Q: The target is an IS110 family transposase from Enterobacteriaceae, and the sequence shown may be one domain of it. The binder is a nanobody, and each chain is numbered sequentially from its first residue.

Target sequence: MTVYIGIDIARRKFDAAELCDGAYRCKTFENTPAGFTALYNWLKADSIPDIHVCLKATGNYGTALATFLYEKNLKVSVVNPARIKGFAASELTRTKTDKADSRLIARFCKAAQPDPWRPVPAPSENFRL

Starting nanobody: EVQLQASGGGFVQPGGSLRLSCAASGATFGYYLMGWFRQAPGKEREFVSAITSGSLETHYYADSVKGRFTISRDNSKNTVYLQMNSLRAEDTATYYCAWIEVGFFGPSKVYWGQGTQVTVSS

Computed backbone of the complex, before any changes:
Amino acid sequence: MTVYIGIDIARRKFDAAELCDGAYRCKTFENTPAGFTALYNWLKADSIPDIHVCLKATGNYGTALATFLYEKNLKVSVVNPARIKGFAASELTRTKTDKADSRLIARFCKAAQPDPWRPVPAPSENFRL
Amino acid sequence: EVQLQASGGGFVQPGGSLRLSCAASGATFGYYLMGWFRQAPGKEREFVSAITSGSLETHYYADSVKGRFTISRDNSKNTVYLQMNSLRAEDTATYYCAWIEVGFFGPSKVYWGQGTQVTVSS
């Protein structure tokens, strides 16, 4: 059984939606190392072995969280916002009740099965910013 | 946002050693590298060394400094160090600490500290 997690991230906080067997549970966390640990503990509370986390690639507010989850050996995917927007449009029956984008991202995660992401350290030539 | 305070520069004879320090304050969220660049008069700024912020430490060095310079960090002080050994005249430069924001697909923004002068001469 795989649980799909959609994360909608902002500068100071993020919303997580866990989608399991058609049902959601949702929680908001601080975008800090303490919040990352709180998320991890929240995800592990149900002892579900297969977790797939998806984040929208909006700016860089999510890179620390994505790296933290990767270092915890979770499957992490980072998804282009345009793909999520296109997915939302194709779901003709969804309404404003999905205002927490985290649920939408979780549904996209399950439906699209995006490839895993990993942190990419810059090579020396890329340091010429 | 991010503020960097660099120290430890100075004057040293060839073959000597110096240790640079750079303390970061302000916003330190995100995945980032901290490191050092240098610039001699009339030359372009060049990469020296960097270290990653995650629990898996990765150390980067320019070819010109490998084996002579060592980068390290103390996360409790949010500080990185550059130990410079076997210094040569060509290492003479202003050294800049950098905090390098890493986006999902590579580096995106660099915050710079003030320079500290390193002079290697007889």

Every structure and every verdict on binding here is computed, and none has been measured. The first variant carries S55→F, in the binder's CDR2. How does it fare?

A: In the starting design, the binder's S55 makes two hydrogen bonds to the target's E71, one of them through its own backbone. With phenylalanine there, the variant is more likely to bind, by the model, and becomes the baseline. F55 keeps the backbone hydrogen bond and now rests against E71 and K72 of the target. A likely reason is that a large nonpolar side chain covers more of this helix than a small polar one.

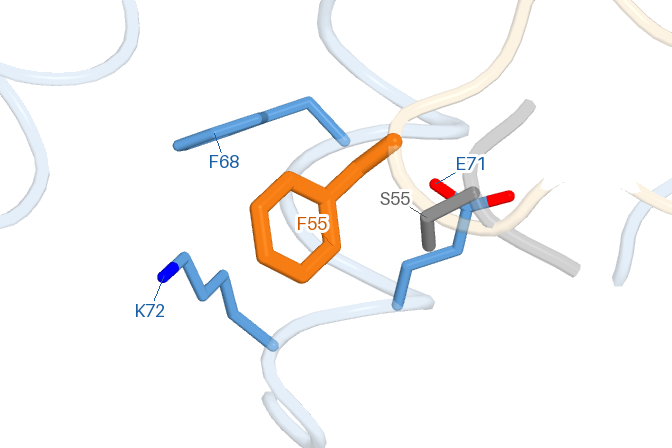
S55→F in close-up, with the old side chain in gray, the new one in orange and the target's F68, E71 and K72 in blue. Each close-up shows one of several predicted models, with close polar atoms joined by dashes; a bond that most other predictions lack is treated as absent in the text.

Q: Next come two substitutions together, L33→W in CDR1 and S108→Q in CDR3.

A: The binder's L33 lies against the target's A122 and P123, while S108 only comes near N60. The model rates this variant as more likely to bind than the baseline, so both substitutions are carried forward. W33 still covers A122 and P123 and extends to V120 and P121. Q108 forms a hydrogen bond with the target's N60, although hydrogen bonds from the binder's Y31 and E101 disappear. Tryptophan's broad aromatic surface probably suits this nonpolar, proline-containing stretch, but the pair was not separated, so neither change can take the credit alone.

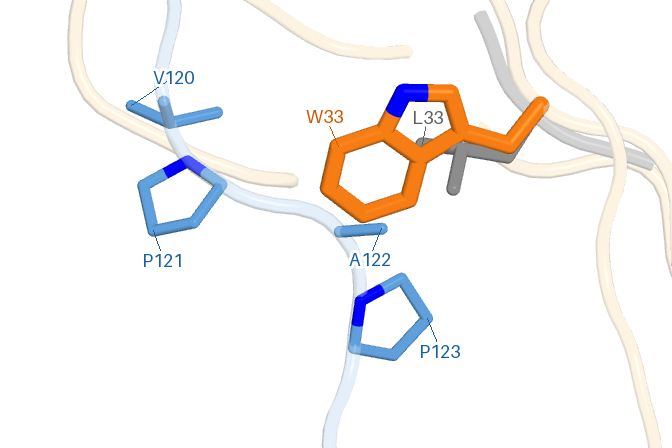
L33→W in close-up, shown with the target's V120, P121, A122 and P123.

Q: Back at position 55, what about F55→L?

A: In the baseline, F55 touches the target's F68, E71 and K72 and hydrogen-bonds to E71 through its backbone. Leucine leaves predicted binding about level, and the baseline stays as it is. L55 keeps everything except the contact with F68, while the binder's F47 picks up the target's F127. Leucine is also nonpolar and fairly large, which may be enough here without an aromatic ring.

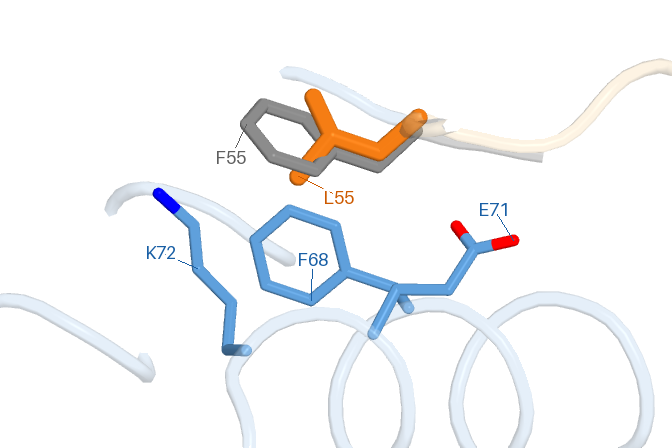
F55→L in close-up, shown with the target's F68, E71 and K72.

Q: Consider W33→Y in CDR1 with L56→R in CDR2.

A: W33 covers the target's V120, P121, A122 and P123. L56 sits against E71 and hydrogen-bonds to it through its own backbone. By the model, the double variant is less likely to bind, and the baseline is kept. Y33 loses its packing on V120, yet its side chain hydrogen-bonds to the backbone of V120, P121 and A122. R56 stays against E71, and its side chain bonds to that residue's backbone and to N73. On paper these are gains in polar contact, so the contacts don't explain the drop, nor do they show which substitution matters more.

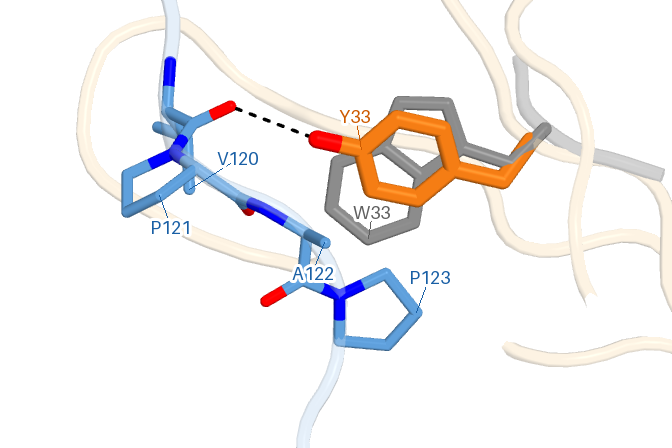
W33→Y in close-up, shown with the target's V120, P121, A122 and P123.

Q: Now W33→T is paired with F104→L, the latter in CDR3.

A: W33 has the contacts just described. F104 nestles among the target's A57, G62, T63, A66, V78 and W117, with a backbone hydrogen bond to W117. This variant is predicted to be far less likely to bind, so the baseline stands. T33 has only a marginal contact with P123. L104 gives up G62 and A66, though its backbone gains a bond to T63. Both positions lose nonpolar bulk, which probably hurts, but their shares can't be told apart.

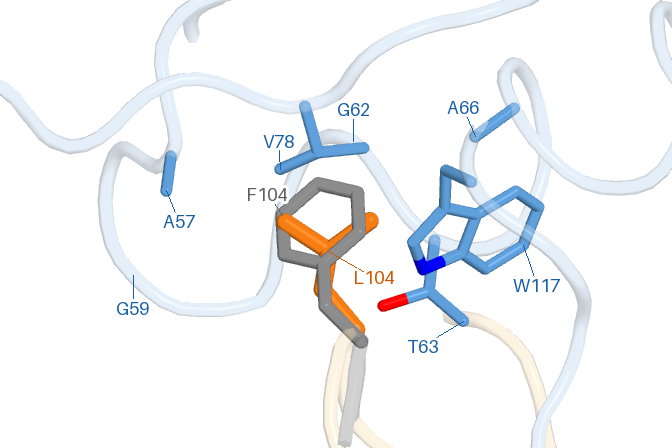
F104→L in close-up, shown with the target's A57, G59, G62, T63, A66, V78 and W117.

Q: What does V110→F do, near the end of CDR3?

A: V110 packs against the target's F127 and L129. Swapping in phenylalanine makes essentially no difference to the modelled chance of binding, and the baseline is unchanged. F110 meets the same two residues, while W33 loses its contact with V120. The larger ring seems to find no new partner, which would fit the flat result.

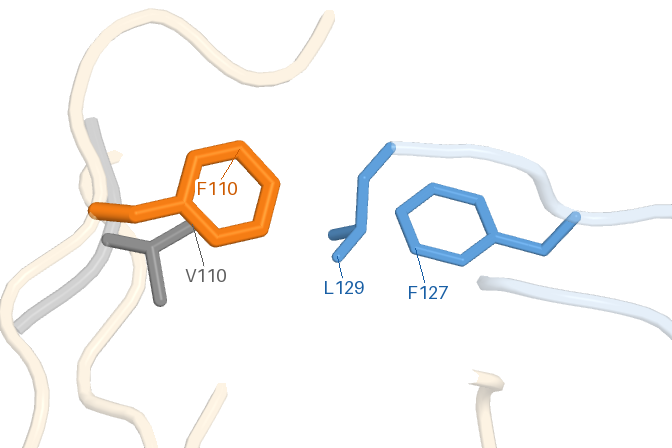
V110→F in close-up, shown with the target's F127 and L129.

Q: And F55→W, in CDR2?

A: F55 lies on the target's F68, E71 and K72, with its backbone bonded to E71. The model sees the tryptophan variant as neither more nor less likely to bind, so F55 remains in the baseline. W55 holds on to F68, K72 and the backbone hydrogen bond but no longer packs on E71, and W33 lets go of A122. Extra size appears to bring nothing further once a large nonpolar side chain is in place.

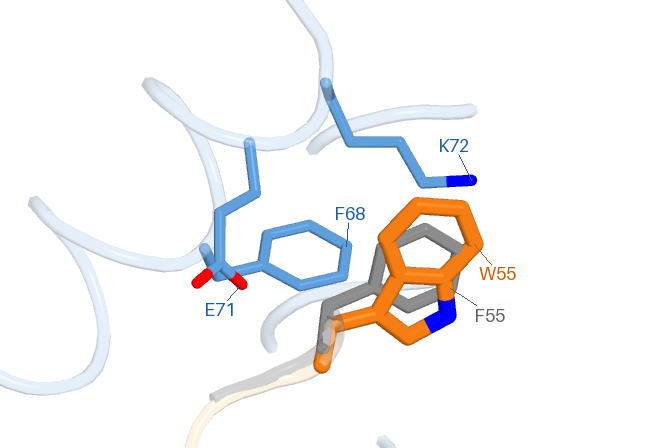
F55→W in close-up, shown with the target's F68, E71 and K72.

Q: Suppose F55→P is combined with F104→I.

A: The two phenylalanines cover separate patches: F55 the helix residues F68, E71 and K72, and F104 the group from A57 to W117. Binding becomes far less likely in the prediction, and the baseline is retained. The model doesn't settle on a trustworthy placement for this variant, so there are no new contacts to interpret. Proline's rigid backbone and isoleucine's smaller, non-aromatic side chain are both plausible causes, but they were not tested apart.

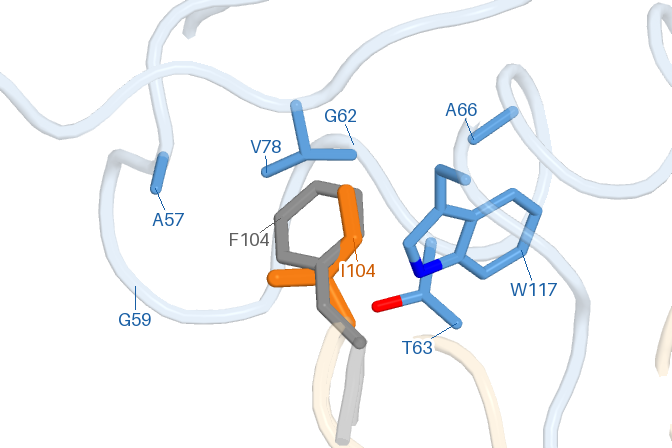
F104→I in close-up, shown with the target's A57, G59, G62, T63, A66, V78 and W117.

Q: Take F104→L again, this time with its neighbor F105→W.

A: F104 packs on the target's A57, G62, T63, A66, V78 and W117, whereas F105 makes only slight contact with A57, V78, W117 and V120. Together the substitutions leave the predicted likelihood of binding where it was, and the baseline doesn't move. L104 loses G62 and A66 and gains a backbone hydrogen bond to T63. W105 now packs firmly on V78 and W117. That added aromatic surface may offset what leucine gives up, though this pair alone can't prove it.

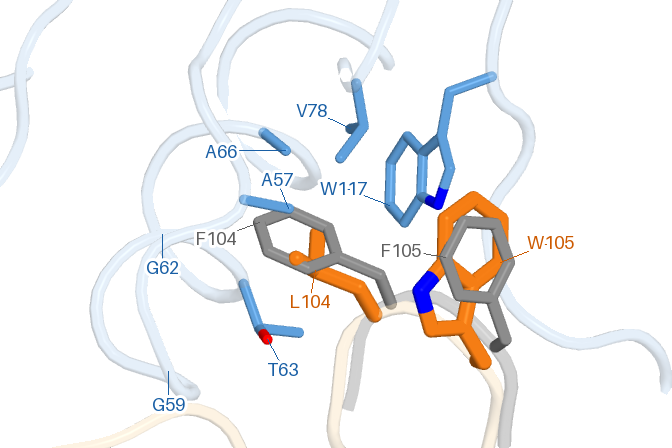
F104→L and F105→W in close-up, shown with the target's A57, G59, G62, T63, A66, V78 and W117.

Q: What if F104→V is made by itself?

A: The starting point is the same broad set of contacts around F104. With valine, the variant is less likely to bind, by the model, and is not adopted. V104 still packs on T63, V78 and W117 but loses A57, G62 and A66. Its backbone adds a hydrogen bond to T63 beside the one to W117. Valine is probably too small to fill the space that phenylalanine occupies, and the extra hydrogen bond doesn't make up for it.

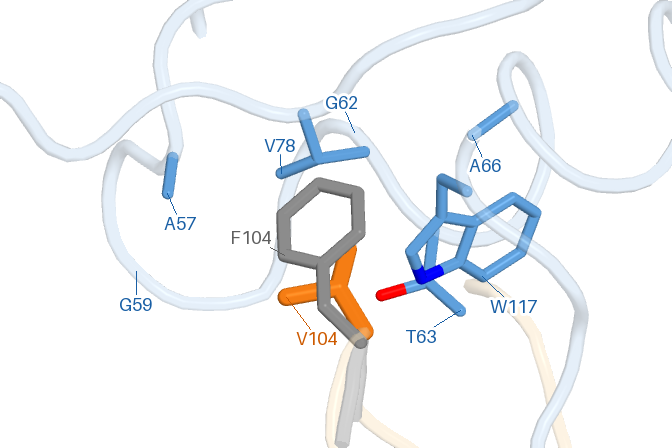
F104→V in close-up, shown with the target's A57, G59, G62, T63, A66, V78 and W117.

Q: Y31→N in CDR1 and F105→L in CDR3 come as a pair.

A: Y31 packs on the target's T63, A64 and T67, and F105 lightly touches A57, V78, W117 and V120. The pair is predicted to be far less likely to bind, leaving the baseline in place. N31 reaches only T63, and L105 only grazes V120. W33 also loses V120, while the binder's E101 gains a hydrogen bond to N60. Two aromatic side chains give way to smaller ones, a probable cost that can't be divided between them.

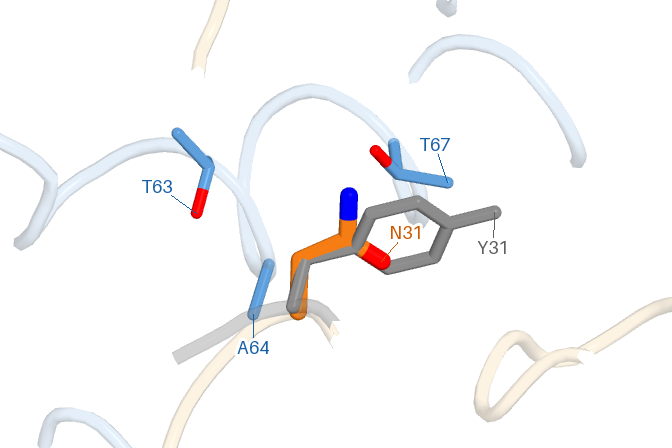
Y31→N in close-up, shown with the target's T63, A64 and T67.

Q: How about F29→Y, also in CDR1?

A: F29 rests on the target's R11. Tyrosine gives a variant on a par with the baseline in predicted binding, so F29 stays. Y29 has no lasting contact with the target, and the binder's I100 loses F127. Perhaps the contact with R11 contributes little.

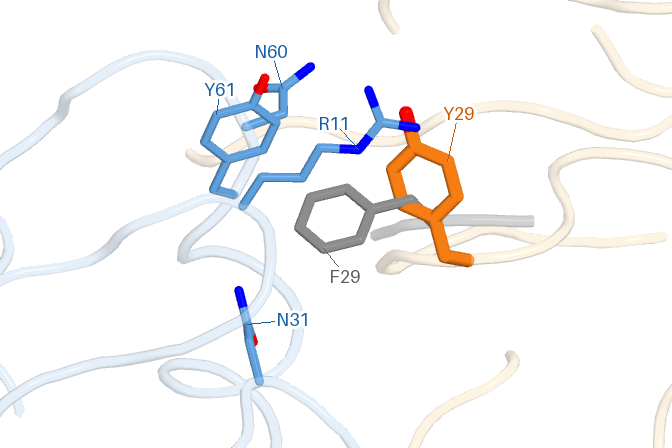
F29→Y in close-up, shown with the target's R11, N31, N60 and Y61.

Q: Next is P107→I, in CDR3.

A: P107 packs on the target's F127. The isoleucine variant comes out more likely to bind, by the model, and becomes the new baseline. I107 still touches F127 and nothing else, so the changes appear elsewhere: the binder's F47 reaches F127, V102 reaches V120, and D63 comes up against E125, which carries the same charge. Isoleucine lacks proline's rigid ring, which may let the loop settle better, but the residue's own contacts don't show why it helps.

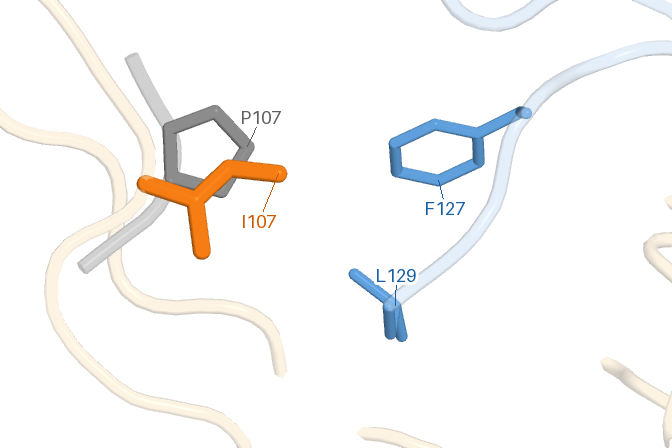
P107→I in close-up, shown with the target's F127 and L129.

Q: On that baseline, F29→V in CDR1 joins G106→E in CDR3.

A: F29 now packs on the target's Y61, and G106 is merely close to V120. This variant, too, is predicted to be more likely to bind, and both substitutions enter the baseline. Yet V29 makes only faint contact with R11, N31, Y61 and A64, and E106 is no closer to V120 than glycine was. The contacts don't account for the gain, and the two changes were never separated.

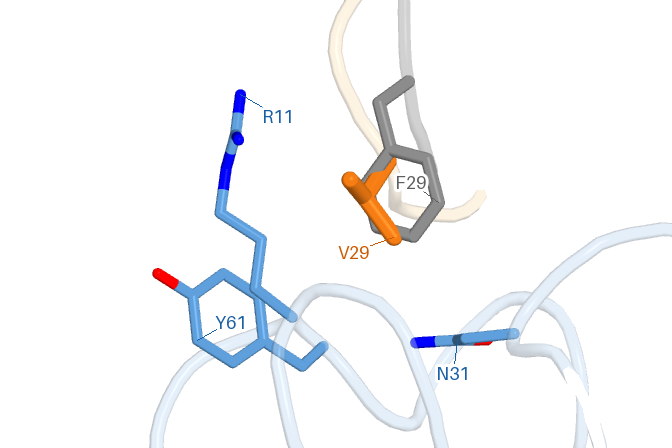
F29→V in close-up, shown with the target's R11, N31 and Y61.

Q: What follows from V29→I with F104→L?

A: V29 has those faint contacts, and F104 its full set from A57 to W117. The model makes this variant less likely to bind, and the baseline holds. I29 has no steady contact. L104 loses G62 and A66, though its backbone now bonds to N60 and T63 as well as W117. Elsewhere, F55 no longer packs on E71. Leucine's poorer filling of the space is a reasonable suspect, but position 29 changed too.

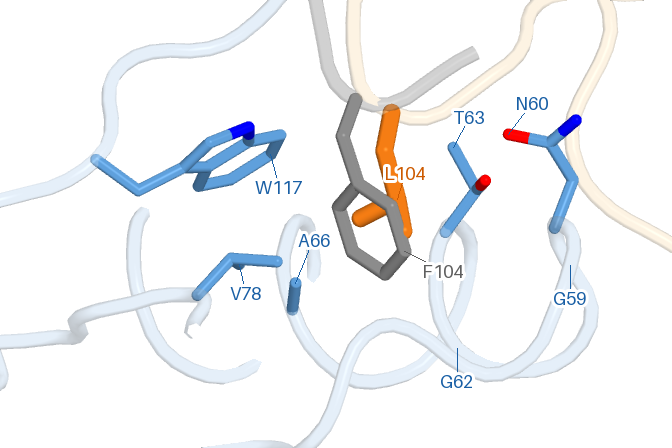
F104→L in close-up, shown with the target's G59, N60, G62, T63, A66, V78 and W117.

Q: Then G54→M in CDR2, together with F104→Q.

A: G54 scarcely meets the target's E71, while F104 is buried in its usual surroundings. Predicted binding becomes far less likely, and the baseline is kept. No reliable arrangement emerges for this variant, so its contacts can't be read. Placing a polar glutamine among mostly nonpolar neighbors is a likely problem, although the methionine may contribute.

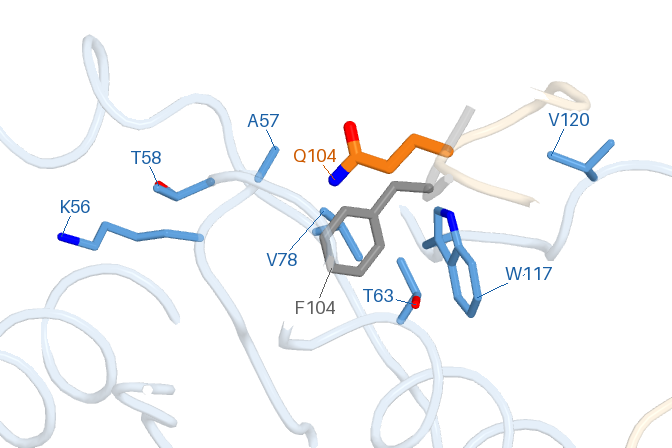
F104→Q in close-up, with the variant laid onto the earlier design's pose, shown with the target's K56, A57, T58, T63, V78, W117 and V120.

Q: And G30→P, in CDR1?

A: G30 lies near the target's N60, T63 and A64 without pressing on them. Proline makes the variant far less likely to bind in the model's view, so glycine stays in the baseline. P30 actually gains packing on N60, Y61 and A64, and the neighboring Y31 adds A64 but loses its backbone hydrogen bond to T63. The likely culprit is proline's stiffness, which restricts the loop's backbone where glycine leaves it free.

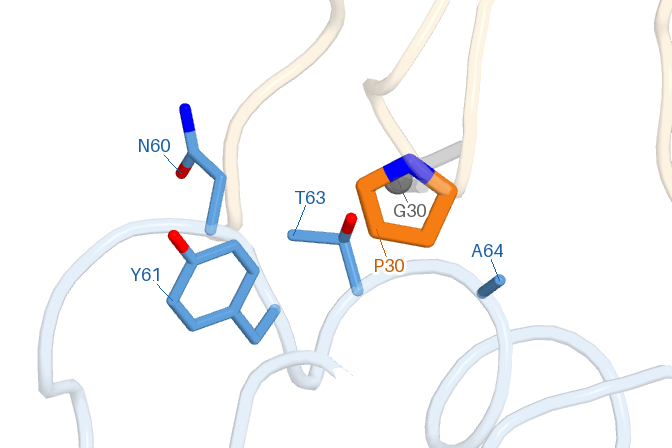
G30→P in close-up, shown with the target's N60, Y61, T63 and A64.

Q: Finally, F104→V is tried again, now on the current baseline.

A: F104 has the same contacts as before: A57, G62, T63, A66, V78 and W117, plus the backbone bond to W117. Once more valine is less likely to bind, by the model, and the baseline stands. V104 loses A57, G62 and A66, while its backbone gains hydrogen bonds to N60 and T63. As in the earlier valine variant, lost bulk seems to outweigh added hydrogen bonds.

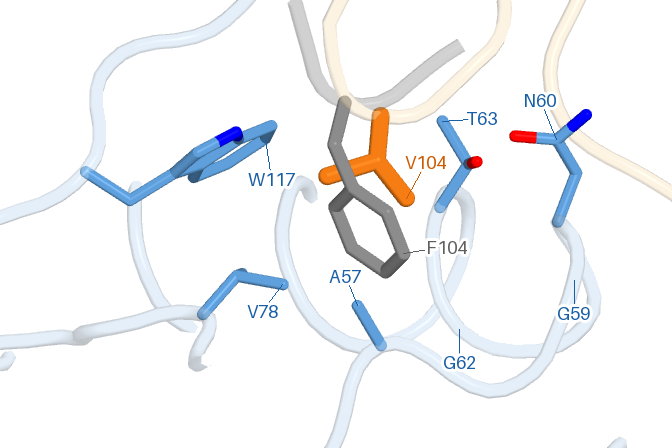
F104→V in close-up, shown with the target's A57, G59, N60, G62, T63, V78 and W117.

Q: Which design is best overall?

A: It is the baseline that carries S55→F, L33→W, S108→Q, P107→I, F29→V and G106→E. The model considers it far more likely to bind than the starting nanobody.

Final nanobody: EVQLQASGGGFVQPGGSLRLSCAASGATVGYYWMGWFRQAPGKEREFVSAITSGFLETHYYADSVKGRFTISRDNSKNTVYLQMNSLRAEDTATYYCAWIEVGFFEIQKVYWGQGTQVTVSS

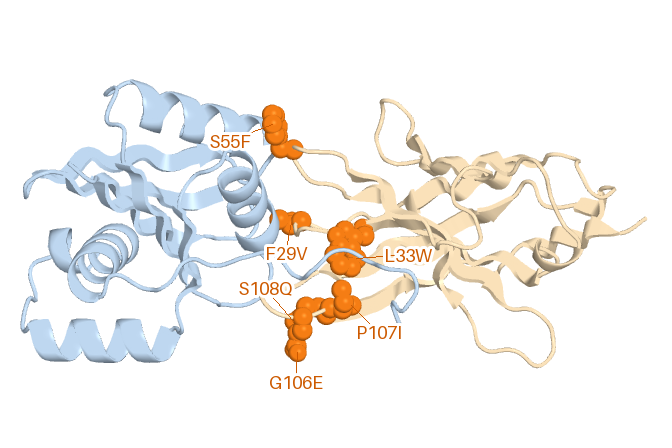
The whole final complex, with the target in pale blue, the binder in pale orange and the side chains that differ from the start as orange spheres.

Q: What, then, does this target want from a binder?

A: The predictions favor broad nonpolar contact at a few positions. The clearest is 104, where phenylalanine fits among the target's A57, G62, T63, A66, V78 and W117. Valine alone is worse on two baselines. Leucine does no harm only when tryptophan joins it at 105, and isoleucine and glutamine appear only in pairs that fare far worse.

Position 55 wants a sizeable nonpolar side chain over F68, E71 and K72. Phenylalanine, leucine and tryptophan are about equal there, and phenylalanine improves on serine. At 33, tryptophan suits the stretch from V120 to P123, and at 31, tyrosine suits T63 and T67. The evidence for both is softer, because every substitution there came with another.

At 107, isoleucine is favored over proline, while 110 accepts valine or phenylalanine alike against the target's tail. Glutamine at 108, and valine at 29 with glutamate at 106, belong to improved pairs whose shares are unknown.

What the predictions advise against is proline at 30, shrinking the side chain at 104, and counting on new hydrogen bonds to repay lost nonpolar packing. Proline at 55 and methionine at 54 are also doubtful, though each was tested only alongside a change at 104.